The target is an anti-sigma factor antagonist from the PVC group.

Target sequence: MELNCTRKDNVGIVALHGALTAATVDAFREQLRSWQEAESDVLNYVVDMGDVDFMDSAGLGALIATLKRITERGGDLKIAGLQKKPRMVFEITRAYKVFEIYDSVDEAVRSYSD

Starting binder: SEEEEEDGEEDEELFEELKRMMKSAIRKLKKAYKRYKEEGDEDSEDAFDETIIKAFATIMEMVENNDLTEEQKELVSEFFDEFFEIIFEPQ

Co-folded model of the target and the binder:
Amino acid sequence: MELNCTRKDNVGIVALHGALTAATVDAFREQLRSWQEAESDVLNYVVDMGDVDFMDSAGLGALIATLKRITERGGDLKIAGLQKKPRMVFEITRAYKVFEIYDSVDEAVRSYSD
Amino acid sequence: SEEEEEDGEEDEELFEELKRMMKSAIRKLKKAYKRYKEEGDEDSEDAFDETIIKAFATIMEMVENNDLTEEQKELVSEFFDEFFEIIFEPQ
């Protein structure tokens, strides 16, 4: 699991590469925490899952925990590019009720302006 | 014959185990959240986050290792609705 984090229009874009699973959630959390500490004025996030073709429920749990922490600070976390297999985990757990999901990063970023 | 009212099938035992695990996960989440609200430090926040991650992993491992019917999968979904209510309920 590798993260590429960038900043666009005061939105943190977290691009995930590889699988988000029980084996990779610690790397995900550590890399994101490190970036958030360096960019502590960023409140709103988009997690780009366009390069994630597999995610298990531990991965979803990590996204939920991340969303909780961000919302406690007054921000939000939106999902972009969710592929079919990871979407099944969202459906079984009904996680789409707590995440806004967009087809593309650009749509998700623009949603913070509208 | 008088054997019992039959039951004791492996599928029913596994389903009851899943229900026990779900109830345990809810209890652990409520306990970790209460501690986080009372202490409010980084350690209690991390423990709460880890409880979330472990609960998702544990429950879905059981779901994936067993051939649940669609109705049983709906029960799992309702469990996660309760889980989300605890996590995201306004304070």

All structures and binding effects described here are inferred by computation rather than measured.

Q: How does changing the binder's phenylalanine 88 to tyrosine, in helix 3, affect the design?

A: Predicted affinity falls sharply. Phe88 packs against the target's Ile64, Leu67, Lys68 and Val98. Tyrosine trades packing on Ile64 for a hydrogen bond to its backbone, but this largely nonpolar patch probably accommodates a hydroxyl poorly. Phe88 stays.

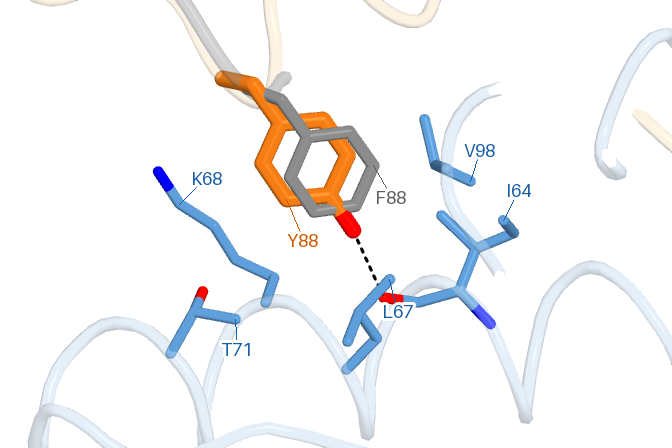
Phenylalanine 88 to tyrosine, with the old side chain gray, the new one orange, and target residues including Ile64, Leu67, Lys68 and Val98 blue. Only one of the repeated predictions is pictured each time, with dashes for its possible hydrogen bonds; the text counts only contacts that most of the models share.

Q: What about aspartate 46 to phenylalanine, in binder helix 2?

A: The edit is predicted to be tolerated. Packing on the target's Arg29 replaces a salt bridge to its Arg33, apparently an even exchange. Without a gain, the edit is dropped.

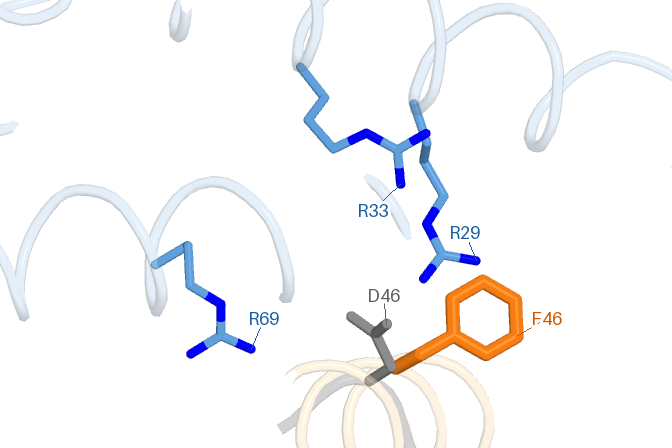
Aspartate 46 to phenylalanine, with target Arg29, Arg33 and Arg69.

Q: What follows from phenylalanine 56 to lysine, in binder helix 2?

A: It is predicted to be severely damaging. Phe56 rests on the target's Ser57, Leu60, Gly61, Ile64 and Thr93, whereas the lysine candidate finds no reliable docking position. Burying a charge there is likely costly, and Phe56 remains.

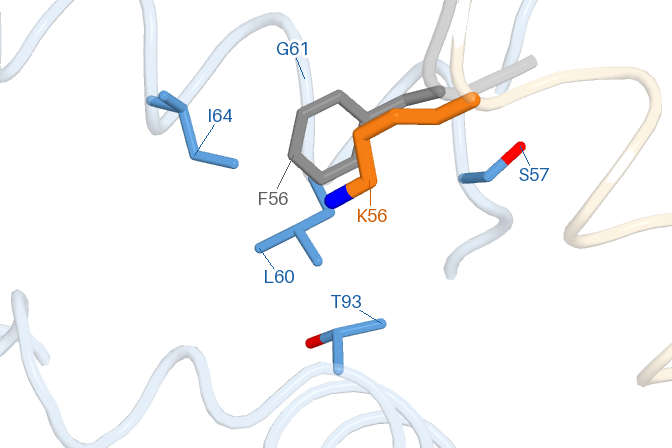
Phenylalanine 56 to lysine, with target Ser57, Leu60, Gly61, Ile64 and Thr93.

Q: How does aspartate 49 to asparagine fare, in binder helix 2?

A: The candidate ranks far lower and is discarded. Asparagine still touches the target's Ala65 but loses the salt bridge to Arg69. The side chains are similar in shape, so the charge probably matters.

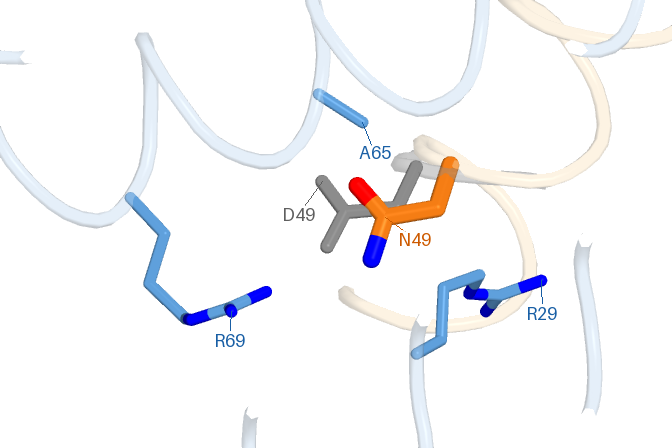
Aspartate 49 to asparagine, with target Arg29, Ala65 and Arg69.

Q: What does isoleucine 87 to aspartate do, in binder helix 3?

A: It is expected to hurt badly. Ile87 packs on the target's Ile64 and Lys68 and makes a backbone hydrogen bond to Lys68. Aspartate holds no lasting contact, and interactions shift elsewhere, suggesting that nonpolar packing here steadies the binder. Ile87 stays.

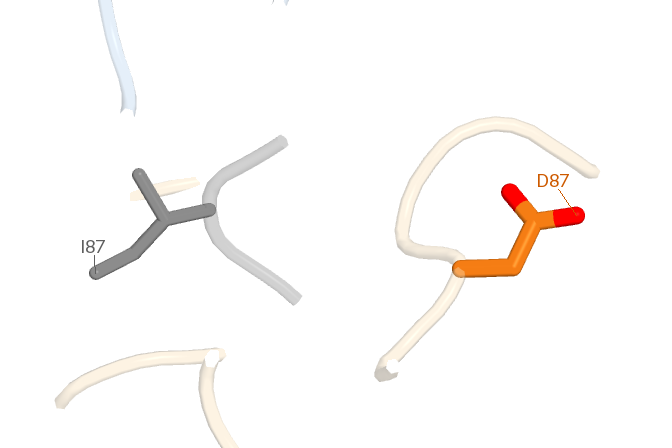
Isoleucine 87 to aspartate, with the old binder laid onto the new pose and no target residue near enough to draw.

Q: What happens with valine 76 to glycine plus phenylalanine 88 to glutamine, both in binder helix 3?

A: Predicted affinity falls steeply, and neither edit is kept. Val76 only grazes the target's Ile92, while Phe88 covers a nonpolar patch. With both replaced, no convincing complex emerges. Losing the ring is a plausible cause, but glycine could also loosen the helix.

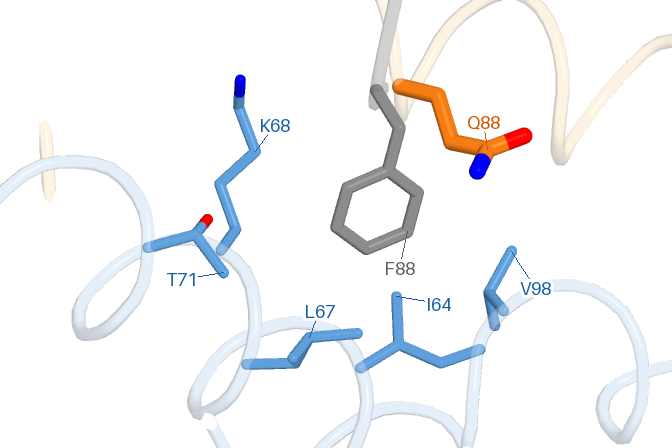
Phenylalanine 88 to glutamine, with target Ile64, Leu67, Lys68 and Val98.

Q: How does the binder respond to isoleucine 87 to valine?

A: Predicted affinity holds about level. Valine loses the contact with the target's Ile64 but still packs on Lys68, which gains salt bridges to binder Glu45 and Asp49. A smaller nonpolar residue seems sufficient, though the edit is not adopted.

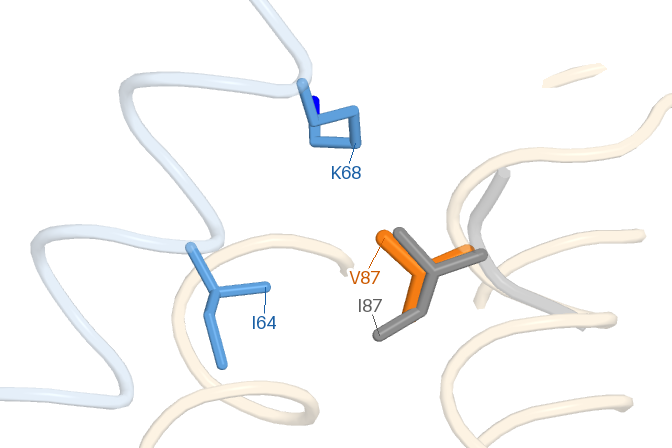
Isoleucine 87 to valine, with target Ile64 and Lys68.

Q: What comes of glutamate 45 to tyrosine, in binder helix 2?

A: The candidate ranks about level with the best design so far. Tyrosine keeps the packing on the target's Arg69 and replaces the salt bridge with a backbone hydrogen bond. This charge appears dispensable, but Glu45 is retained.

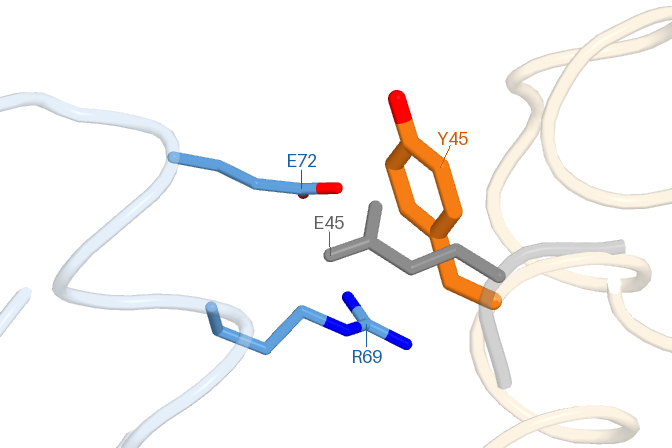
Glutamate 45 to tyrosine, with target Arg69 and Glu72.

Q: How does the binder fare with phenylalanine 88 to histidine?

A: The edit is predicted to diminish binding greatly and is set aside. Histidine loses the target's Ile64 and Leu67 and only brushes Lys68 and Val98. Its smaller, more polar ring seems a poor match for this patch.

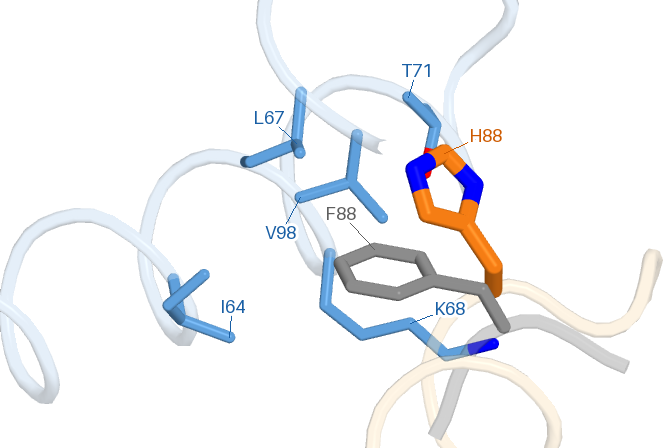
Phenylalanine 88 to histidine, with target Ile64, Leu67, Lys68 and Val98.

Q: What is the effect of isoleucine 52 to tyrosine, in binder helix 2?

A: It is expected to hurt considerably. Ile52 fits against the target's Gly61, Ile64 and Ala65, while tyrosine lies on Lys68 instead. Binder Asp46 also loses its salt bridge to target Arg33. The ring is probably too bulky, and Ile52 stays.

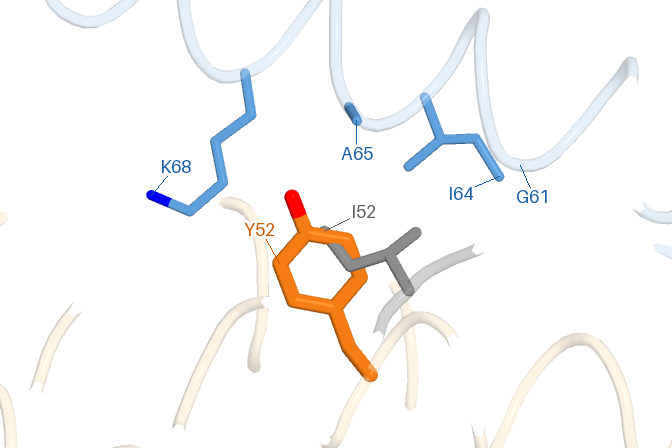
Isoleucine 52 to tyrosine, with target Gly61, Ile64, Ala65 and Lys68.

Q: What about phenylalanine 84 to tyrosine, in binder helix 3?

A: This is predicted to boost binding. The ring keeps its contacts with the target's Ile64, Ala95 and Val98, and adds packing on Arg94 and a hydrogen bond to the backbone of Thr93. The hydroxyl seems to find a partner without sacrificing packing. Tyr84 joins the best design so far.

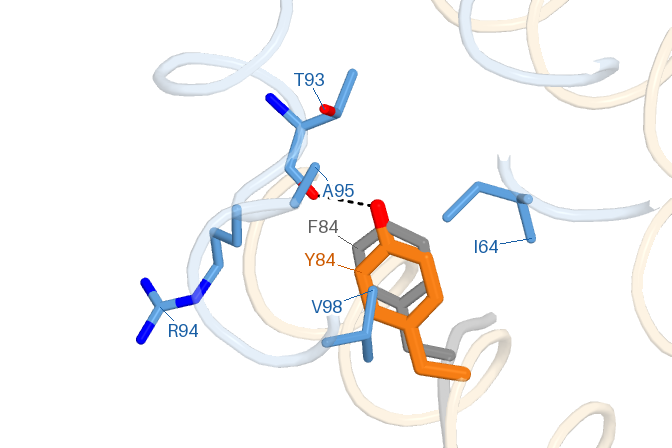
Phenylalanine 84 to tyrosine, with target Ile64, Thr93, Arg94, Ala95 and Val98.

Q: What does isoleucine 52 to threonine do to the binder?

A: Predicted affinity falls, so the edit is dropped. Threonine touches the same target residues, Gly61, Ile64 and Ala65, but binder Ile53 and Phe56 lose some packing. Together with the tyrosine result, this suggests a need for a medium-sized nonpolar side chain.

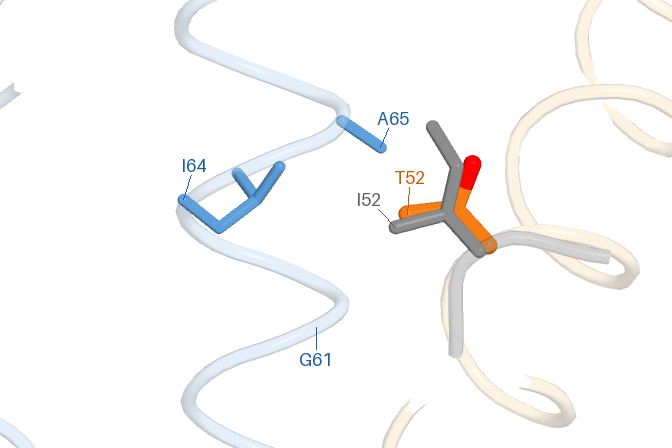
Isoleucine 52 to threonine, with target Gly61, Ile64 and Ala65.

Q: How does alanine 57 to methionine fare, in binder helix 2?

A: It is predicted to be advantageous. Alanine has only slight contact with the target's Ser57 and Ala58, while the longer methionine packs against Ala58, probably filling spare room. Binder Tyr33 also gains a hydrogen bond to target Lys68, though some other contacts lapse. Met57 is carried forward.

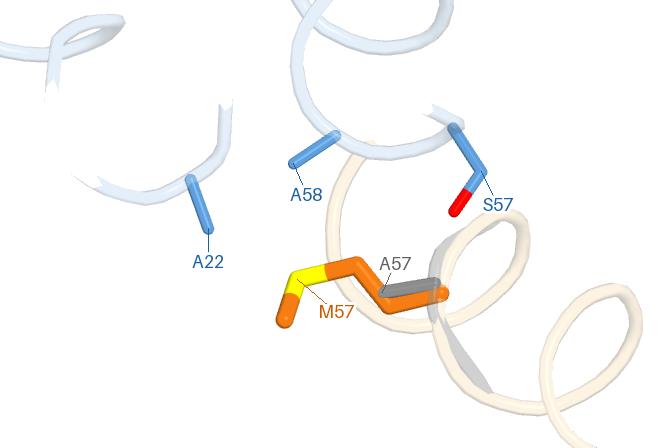
Alanine 57 to methionine, with target Ala22, Ser57 and Ala58.

Q: What follows from phenylalanine 56 to histidine in the binder?

A: The candidate ranks lower, and Phe56 remains. Histidine keeps most of the packing and hydrogen bonds to the backbone of the target's Ser57, but loses Ile64. A ring seems to fit better than lysine, though added polarity still appears costly.

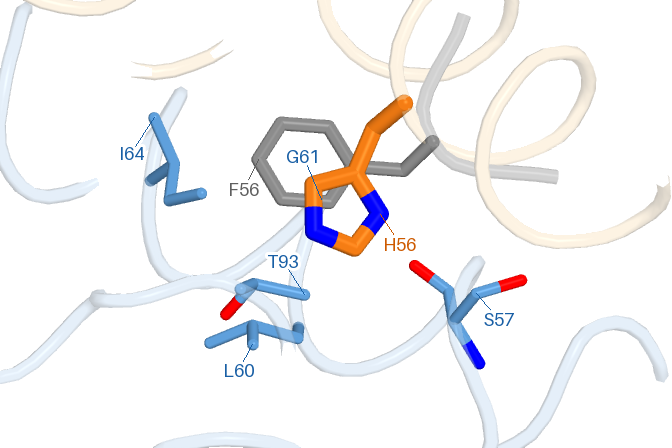
Phenylalanine 56 to histidine, with target Ser57, Leu60, Gly61, Ile64 and Thr93.

Q: What comes of glutamate 78 to aspartate, in binder helix 3?

A: It is predicted to be tolerated, with no clear gain, and is not kept. Neither side chain engages the target consistently, and the charge is unchanged, which likely explains the indifference.

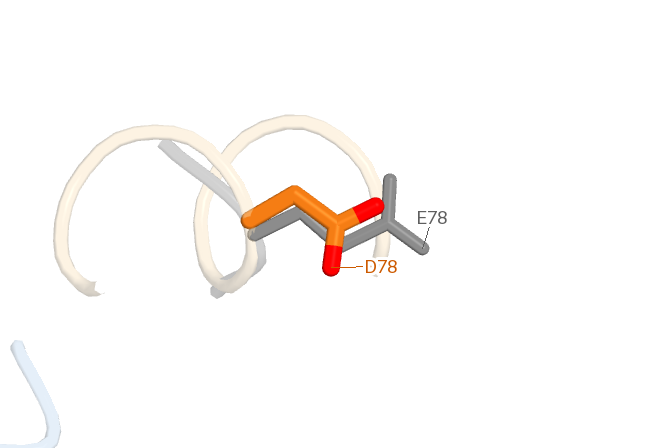
Glutamate 78 to aspartate, with no target residue near enough to draw.

Q: With Tyr84 and Met57 in the binder, how does phenylalanine 88 to histidine fare?

A: It is again predicted to be severely damaging. Histidine packs only on the target's Val98, giving up Ile64, Leu67 and Lys68. The gains elsewhere do not appear to cover this loss, so Phe88 stays.

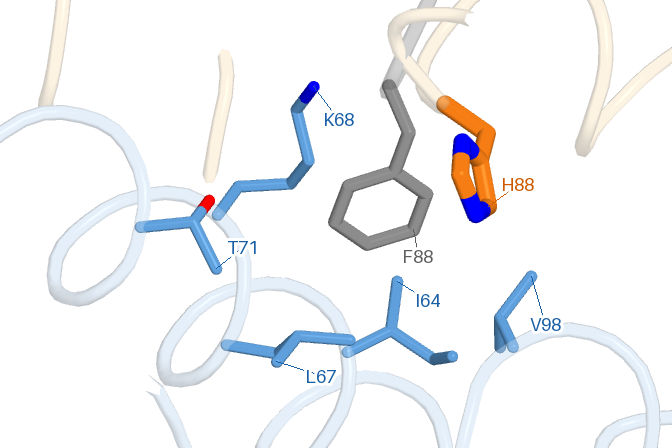
Phenylalanine 88 to histidine in the updated binder, with target Ile64, Leu67, Lys68 and Val98.

Q: What happens with glutamine 72 to leucine plus serine 77 to glycine, both in binder helix 3?

A: Predicted affinity rises, and both edits enter the best design so far. Position 72 has no lasting target contact before or after. Gly77 makes a backbone hydrogen bond to the target's Arg94, where serine packed, and the binder's loop residue Leu68 now meets target Ile92. The helix may settle differently, but neither edit can be credited alone.

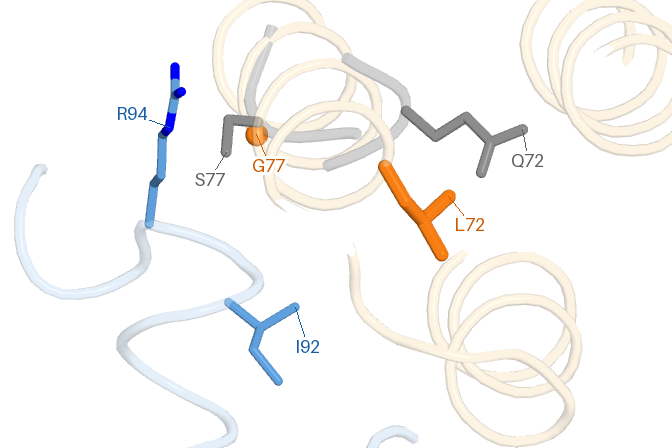
Serine 77 to glycine and glutamine 72 to leucine, with target Ile92 and Arg94.

Q: What is the effect of phenylalanine 80 to serine, in binder helix 3?

A: It is expected to hurt. Serine still touches the target's Thr93 and adds a hydrogen bond to its backbone, but binder Tyr33 loses its hold on target Lys68. The bond probably cannot replace the ring's bulk, and Phe80 is retained.

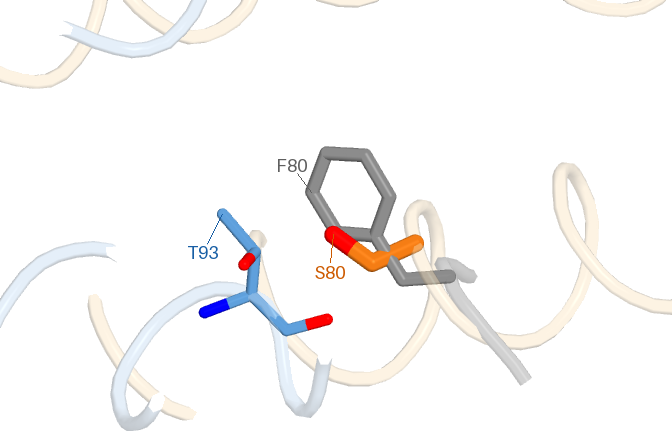
Phenylalanine 80 to serine, with target Thr93.

The best design overall carries Met57, Leu72, Gly77 and Tyr84. It ranks far higher than the starting binder, and its interface is predicted with confidence.

Final binder: SEEEEEDGEEDEELFEELKRMMKSAIRKLKKAYKRYKEEGDEDSEDAFDETIIKAFMTIMEMVENNDLTEELKELVGEFFDEFYEIIFEPQ

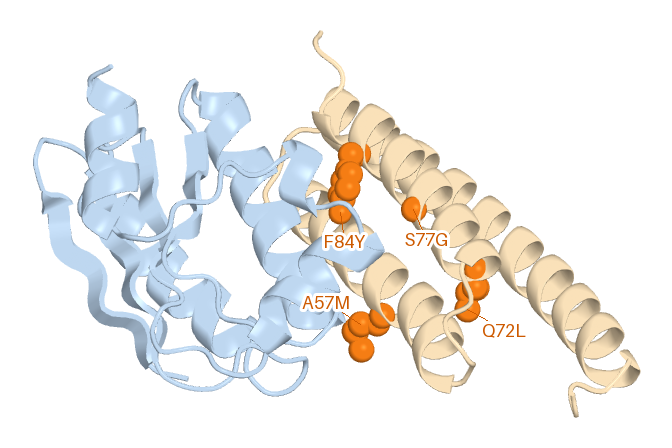
The whole final complex, with the target pale blue, the binder pale orange and the side chains that differ from the start as orange spheres.

The predictions favor a nonpolar core around the target's Ile64. On the binder, that means phenylalanine at 56 and 88, isoleucine at 52, and isoleucine or valine at 87. They also favor Phe80 against target Thr93, Met57 against target Ala58, and Tyr84, which combines packing with a hydrogen bond to the target backbone. Leu72 and Gly77 are supported only as a pair.

Around this core, acidic binder residues meet the target's Arg29, Arg33, Arg69, Arg94 and Lys97. A negative charge at binder position 49 appears important, while 45 and 46 each accept an aromatic replacement.

The predictions argue against charged or more polar side chains at binder positions 52, 56, 87 and 88, a bulky ring at 52, and serine at 80. A new hydrogen bond is expected to help only where the existing packing survives.